Nanobody substitutions against a TRASH domain protein

The target was the TRASH transcription regulator C-terminal prokaryotic domain-containing protein from Acidobacteriota.

Target sequence: MLPMLLTLAAVVAPAPAAKPATNTKCPVMGDKIDAKKSPKVVVRGQEYYICCNSCKAKLEKDPDKYLNKDGSPKNAK

Starting nanobody, numbered sequentially along the chain: QLQLVESGGGLVQAGGSMRLSCAASRNIDDYYMGWHRQAPGKQRELVAKIFDDGTRYADSVKGRFTISRDNTKNTVYLQMNSLKVEDTAVYYCAADSLRSDDEYWGQGTQVTVSS

Here is the predicted structure of the unmutated complex.
């Protein structure tokens, strides 16, 4: 009679999904965003719409230049 | 208040070059700085803008015009090469606040390209 061994596998929770982008202007250059076409980048758990690949790189490399500490873009006002 | 003064406009032959300057009355680090132009009977259009080291150009000027800035002089430049008659316009310097809806405009400088 084979004993049924119940193994408790550690459940590794997936990384939290990034919060959806809500910005209406590119955080780097301030261009108006088309949500259907604009590419996105994730920075510190937050998605942002961006206007170009160079803006993606800048936001990834130096986010504090363009974002407030709460993650809102400095140019959102 | 931010004051902007354009200079460097004038008459130039087609194929020539010209450099515009925009002197700001104070620090411009928190502004999108740009050049707009308005030809007679047309709407004002963005030509180029700069923030930090990032730039944007109208399609009609890509490869011919270069926007730059000198942080130590609070000055923005527009280098215009390979000028065409259709570049004839009044060129305006503009500052668009990073943090607000405030925008500031210079009085403009005429650029005339003769054939």
């Amino acid at each position: 009679m084979l004993p049924m061994l119940l193994t408790l596998a550690a459940v590794v929770a997936p990384a939290p999904a990034a919060k959806p982008a809500t910005n209406t202007k590119c955080p780097v250059m301030g261009d108006k965003i088309d949500a259907k076409k604009s590419p996105k980048v994730v920075v510190r758990g937050q998605e942002y719409y961006i206007c170009c690949n160079s803006c993606k790189a800048k936001l990834e490399k130096d986010p504090d230049k363009y974002l407030n500490k709460d993650g809102s873009p400095k140019n959102a006002k | 208040q931010l004051q902007l003064v354009e200079s460097g406009g004038g008459l130039v032959q087609a194929g020539g070059s010209m450099r515009l300057s925009c002197a700001a009355s104070r620090n411009i680090d928190d502004y999108y700085m740009g050049w707009h132009r308005q030809a007679p009977g047309k709407q004002r259009e963005l030509v180029a803008k700069i923030f930090d080291d990032g730039t944007r150009y109208a399609d009609s000027v890509k490869g011919r015009f270069t926007i730059s800035r000198d942080n130590t002089k609070n000055t923005v430049y527009l280098q215009m090469n390979s000028l065409k008659v259709e570049d004839t316009a009044v060129y305006y310097c503009a500052a668009d606040s990073l943090r607000s809806d405030d925008e500031y405009w210079g009085q403009g400088t005429q650029v005339t390209v003769s054939s």

All structures and binding effects here were computed, so they are plausible estimates rather than measurements.

1. Here p.Asp52Pro, in the binder's CDR2, lowered predicted binding relative to the starting design, which remained the reference. The aspartate had formed a salt bridge with target Lys65, and the variant could not be placed reliably. Proline removes that charge and restricts the backbone, and either effect may have mattered.

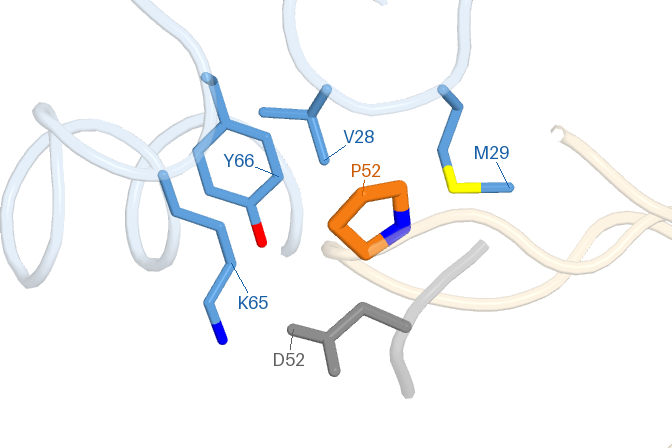
The p.Asp52Pro variant laid onto the reference pose, with the old side chain gray, the new one orange, and target Val28, Met29, Lys65 and Tyr66 blue. In every panel, a dashed line is a polar contact in that particular model; the discussion ignores those that don't recur across predictions.

2. After p.Gly54Tyr in CDR2, the predicted affinity was lower, and the reference stood. Glycine had only grazed target Met29 and Lys58. With tyrosine the binding geometry became uncertain, perhaps because a large, rigid ring did not fit there.

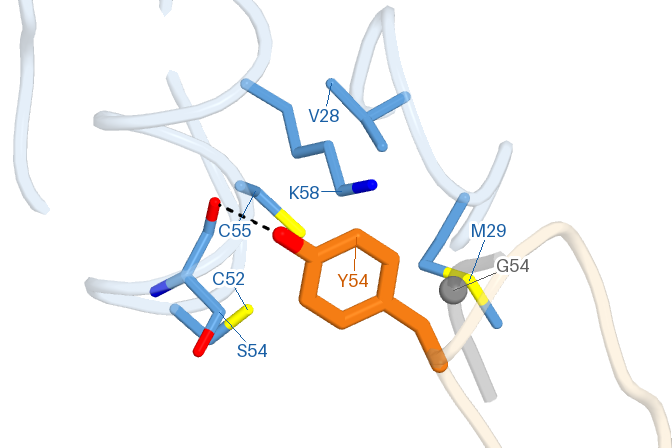
The p.Gly54Tyr site with target Met29, Ser54, Cys55 and Lys58.

3. In this binder, p.Tyr32Leu in CDR1 reduced computed binding and was dropped. Tyrosine had lain against target Met29 and Asn75, hydrogen bonding to Asn75 and the Val28 backbone. A leucine side chain can make neither bond, which may explain why no dependable complex emerged.

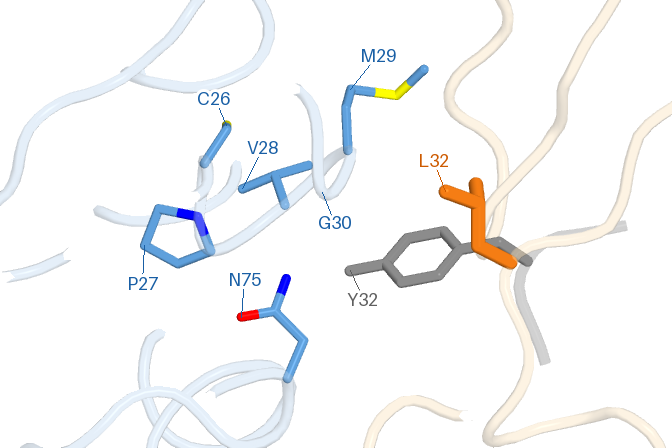
The p.Tyr32Leu site with target Val28, Met29 and Asn75.

4. When p.Gly54Asn was made, binding was predicted to be comparable, so the reference kept glycine. Asparagine rested against target Met29 and Lys58 and hydrogen bonded to the lysine. Elsewhere, binder Phe51 lost contact with target Tyr66, and binder Arg99 no longer sat near the like charge of target Lys74. Gains and losses may have cancelled.

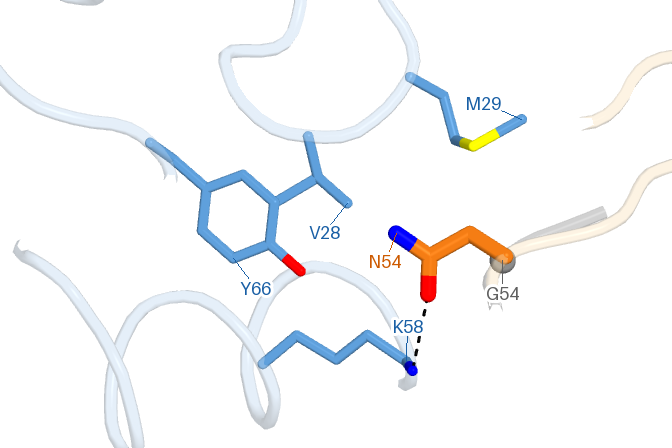
The p.Gly54Asn site with target Met29, Lys58 and Tyr66.

5. Put simply, p.Tyr32Phe made the modelled binder stick less tightly, and it was not kept. No trustworthy arrangement on the target was found. Phenylalanine retains the ring and lacks only the hydroxyl, suggesting that tyrosine's hydrogen bonds to target Val28 and Asn75 mattered.

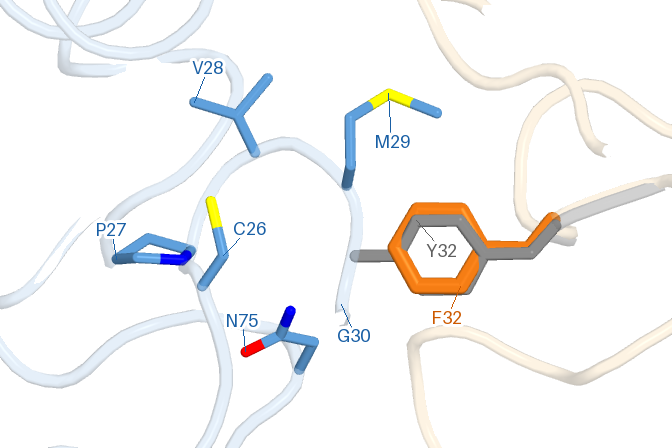
The p.Tyr32Phe variant laid onto the reference pose, near target Val28, Met29 and Asn75.

6. For the p.Arg56Trp variant in CDR2, the interface was predicted to bind worse, leaving the reference unchanged. Arginine had touched target Met29 and formed a salt bridge with target Asp31. Tryptophan's contacts were unresolved, but its bulky, neutral ring could not have supplied that charge pairing.

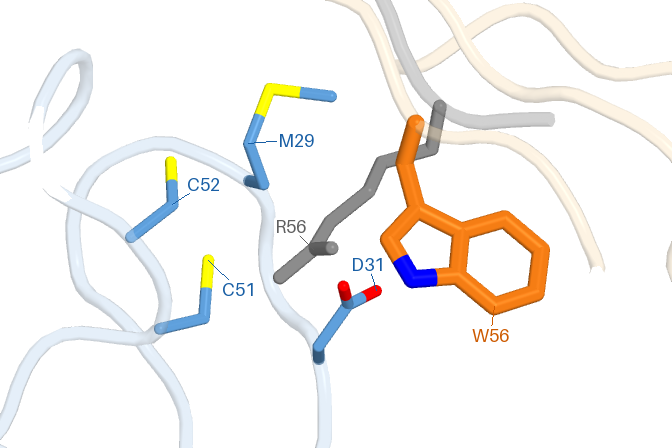
The p.Arg56Trp site with target Met29, Asp31 and Cys51.

7. Here p.Leu98Phe in CDR3 raised predicted binding, and the variant became the reference. Leucine had contacted target Lys74 and Asn75; phenylalanine kept both and also reached target Tyr66. The broader aromatic surface apparently outweighed the packing lost between binder Tyr32 and target Asn75, and between binder Phe51 and target Tyr66.

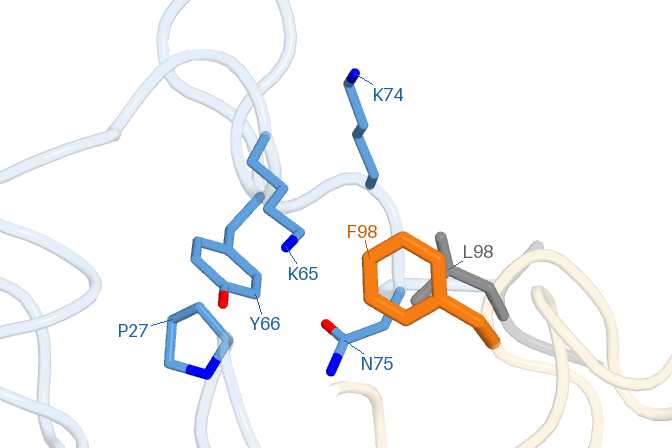
The p.Leu98Phe site with target Tyr66, Lys74 and Asn75.

8. After p.Arg56Met, the computed affinity was much lower, and arginine stayed. In the reference it lay against target Met29 and Cys51 and paired with Asp31. The variant had no well-defined placement. Methionine is similarly long and flexible but neutral, which pointed to the positive charge as the important feature.

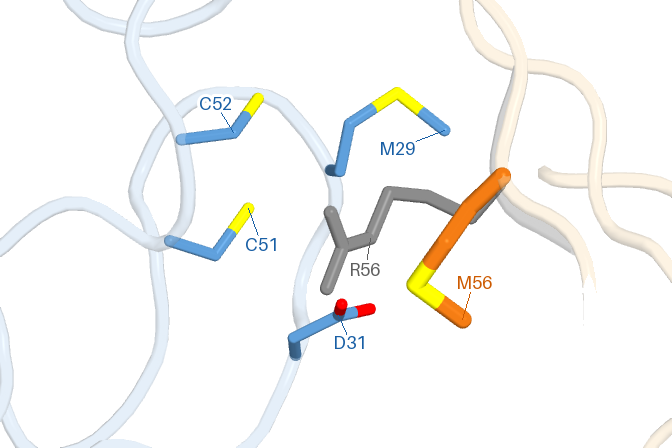
The p.Arg56Met variant laid onto the reference pose, near target Met29, Asp31 and Cys51.

9. In this binder, p.Tyr32Leu, p.Phe51Ile, p.Asp53Trp and p.Phe98Leu together greatly reduced predicted binding and were discarded. The complex became uncertain. The set removed the hydrogen-bonding binder Tyr32, the ring of Phe51 on target Met29, the salt bridge from binder Asp53 to target Lys58, and the ring that reached target Tyr66. Leucine had already fared worse at positions 32 and 98, but each substitution's share was unknown.

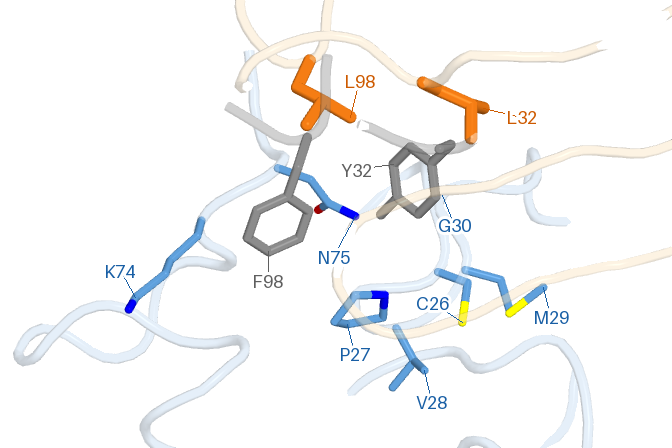
The p.Tyr32Leu and p.Phe98Leu sites with target Val28, Met29, Lys74 and Asn75.

10. When p.Gly54Leu was made, expected binding was far better, and this became the reference. Where glycine had scarcely met the target, leucine nestled against target Met29, Ser54, Cys55 and Lys58. Binder Asp52 also gained a salt bridge with target Lys58 and a hydrogen bond to target Tyr66. A medium-sized hydrophobic side chain probably filled this space better than polar asparagine or bulky tyrosine.

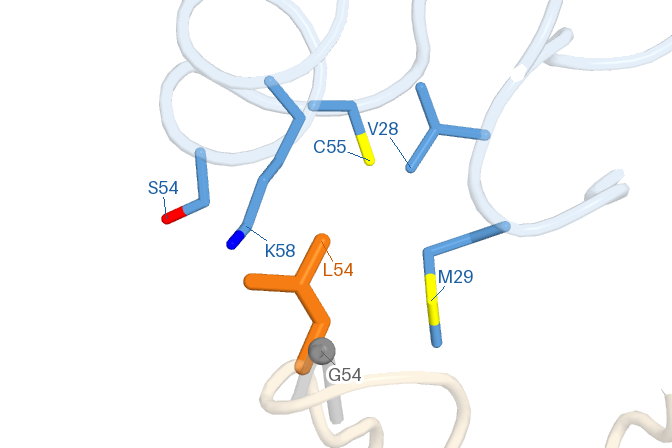
The p.Gly54Leu site with target Met29, Ser54, Cys55 and Lys58.

11. Put simply, p.Tyr32Glu, p.Asp53Glu, p.Arg56Thr and p.Asp101Ser made the modelled binder stick far less tightly, and none was kept. The variant's orientation was unclear. Binder position 53 retained the charge that had paired with target Lys58, but gone were the tyrosine at target Val28, the arginine at target Asp31 and the aspartate against target Lys77. Earlier trials made the tyrosine and arginine losses plausible causes, though neither was isolated here.

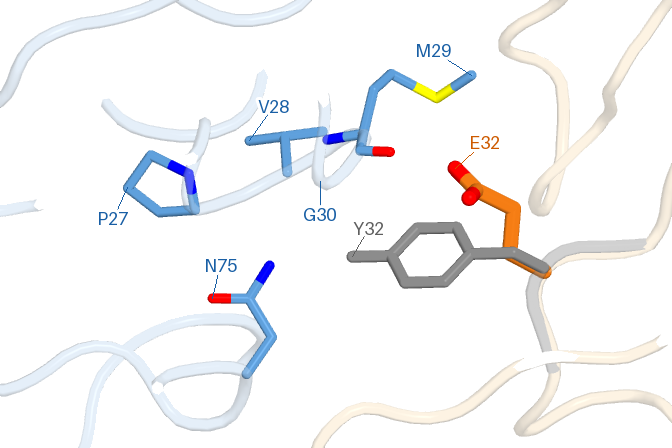
The p.Tyr32Glu site, with the variant laid onto the reference pose near target Val28, Met29 and Asn75.

12. For the variant with p.Leu54Tyr, p.Phe98Val, p.Ser100Gly and p.Asp102Glu, the interface was predicted to bind far worse, and the reference held. No reliable complex was obtained. Binder Ser100 and Asp102 had lacked steady target contacts, so the likelier causes were crowding by tyrosine near target Met29 and Cys55, and a valine too short to reach target Tyr66. An effect on CDR3 shape also remained possible.

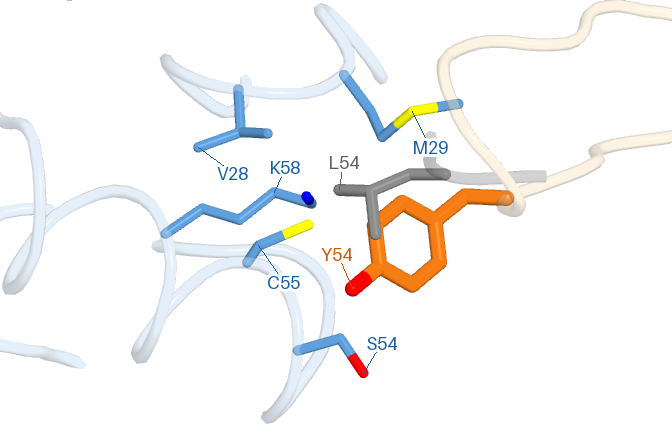
The p.Leu54Tyr site with target Met29, Ser54, Cys55 and Lys58.

13. Here p.Phe51Trp, p.Arg56Lys, p.Arg99Leu and p.Asp101Gly together raised predicted binding, and all entered the reference. Binder Phe51 had touched only target Met29, whereas tryptophan also reached Val28 and Tyr66, hydrogen bonding to the latter. Binder Lys56 preserved the salt bridge with target Asp31. Binder Leu99 rested against target Lys74, where arginine had brought a like charge close. Binder Gly101 gave up the aspartate's contact with target Lys77 and merely brushed Ala76. Elsewhere, binder Phe98 gained a backbone-to-backbone hydrogen bond with target Ala76, while binder Asp52 lost its bond to target Tyr66. Fuller packing and less repulsion may both have helped, but no single substitution could be credited.

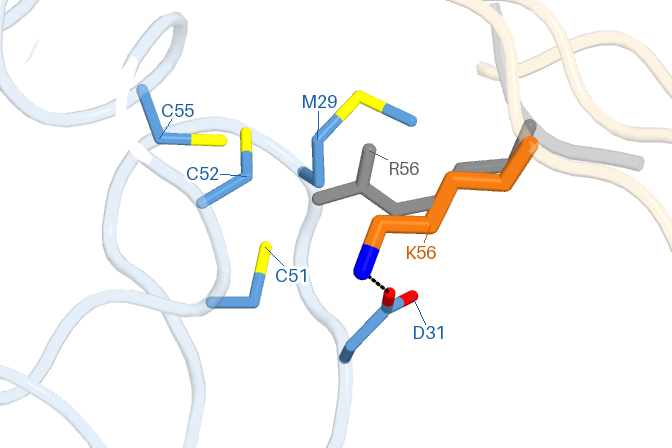
The p.Arg56Lys site with target Met29, Asp31 and Cys51.

14. After p.Tyr32His, the predicted affinity was much lower, and tyrosine stayed. Histidine still hydrogen bonded to the target Val28 backbone and touched Met29, but lost the bond to Asn75 and the packing against Val28. Binder Phe98 also lost its contact with target Lys74 and its backbone bond to Ala76. The shorter side chain seemingly could not bridge the two stretches of target loop.

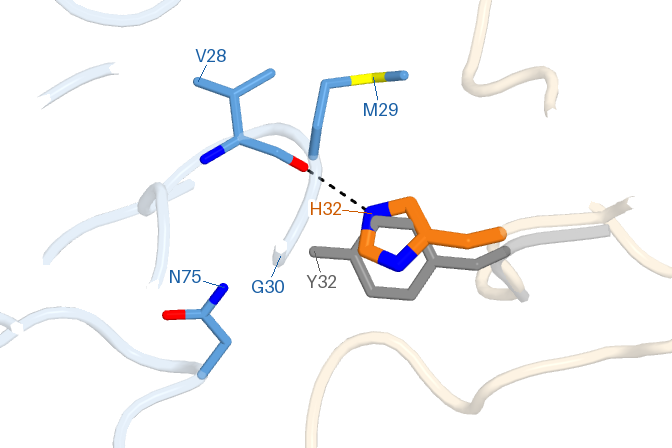
The p.Tyr32His site with target Val28, Met29 and Asn75.

15. In this binder, p.Lys49Tyr, p.Asp52Gln, p.Phe98Glu and p.Leu99Glu sharply reduced computed binding and were not adopted. The variant could not be positioned with confidence. Binder Lys49 had hydrogen bonded to the target Met29 backbone and paired with Asp31, while binder Asp52 had paired with target Lys58. Both binder charges were removed, along with the hydrophobic side chains against target Lys74. Any attraction between that lysine and the new glutamates apparently fell short of compensating.

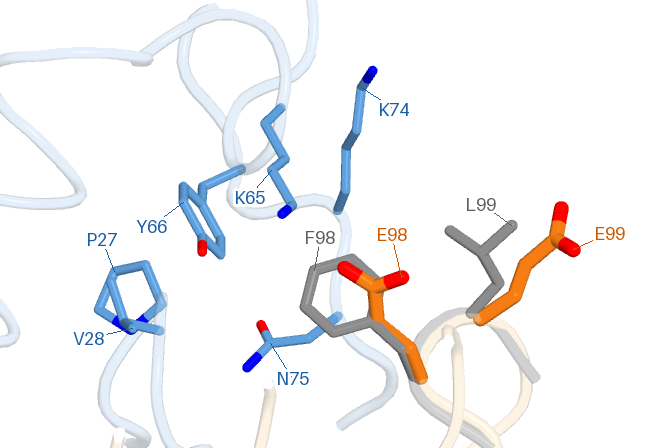
The p.Phe98Glu and p.Leu99Glu sites, with the variant laid onto the reference pose near target Tyr66, Lys74 and Asn75.

16. When p.Tyr32Val was made, expected binding was far poorer, and the reference was retained. Valine made neither of tyrosine's hydrogen bonds and only skimmed target Met29. Binder Trp51 lost contact with target Val28, and binder Phe98 lost its packing on target Lys74 and its bond to Ala76. This suggested that the tyrosine also helped seat other parts of the binder.

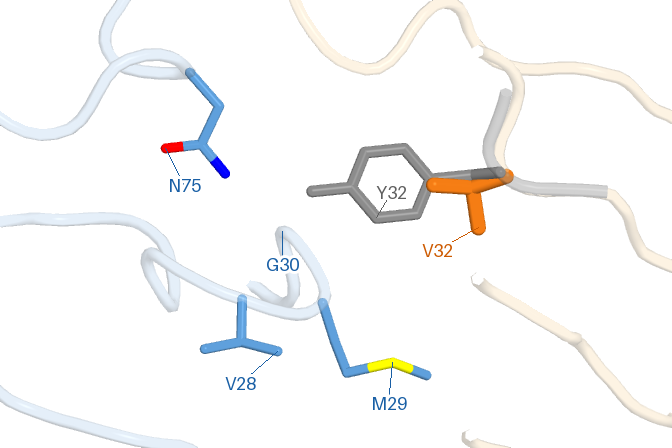
The p.Tyr32Val site with target Val28, Met29 and Asn75.

The best design came from trial 13 and was predicted to bind far better than the start, with a confidently modelled interface. It carried p.Phe51Trp, p.Gly54Leu, p.Arg56Lys, p.Leu98Phe, p.Arg99Leu and p.Asp101Gly.

Final sequence: QLQLVESGGGLVQAGGSMRLSCAASRNIDDYYMGWHRQAPGKQRELVAKIWDDLTKYADSVKGRFTISRDNTKNTVYLQMNSLKVEDTAVYYCAADSFLSGDEYWGQGTQVTVSS

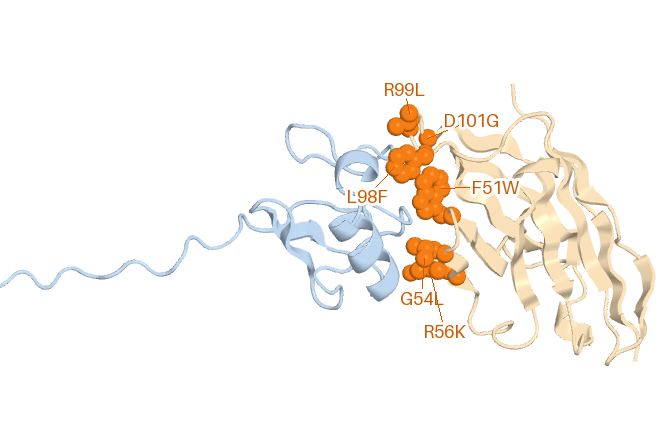
The whole final complex, with the target pale blue, the binder pale orange and the side chains that differ from the start as orange spheres.

The predictions favored a binder that surrounded target Met29 and also held the loop from Lys74 to Ala76. Binder position 32 called for tyrosine, which linked the target Val28 backbone to Asn75; every replacement tried fared worse. Leucine at binder position 54 and phenylalanine at 98 each improved predicted binding alone. Binder Trp51 and Leu99 extended the packing, although they, like Gly101, were supported only as part of a group.

Around this core, the predictions favored complementary charges: positive side chains at binder positions 49 and 56 facing target Asp31, and aspartates at 52 and 53 facing target Lys58. That evidence was clearest at 56, while 49 and 53 were changed only in combinations. The binder features to avoid, on these predictions, were loss of Tyr32, a neutral residue at 56, proline at 52, tyrosine at 54 and, less certainly, small or acidic replacements for the hydrophobic pair at 98 and 99.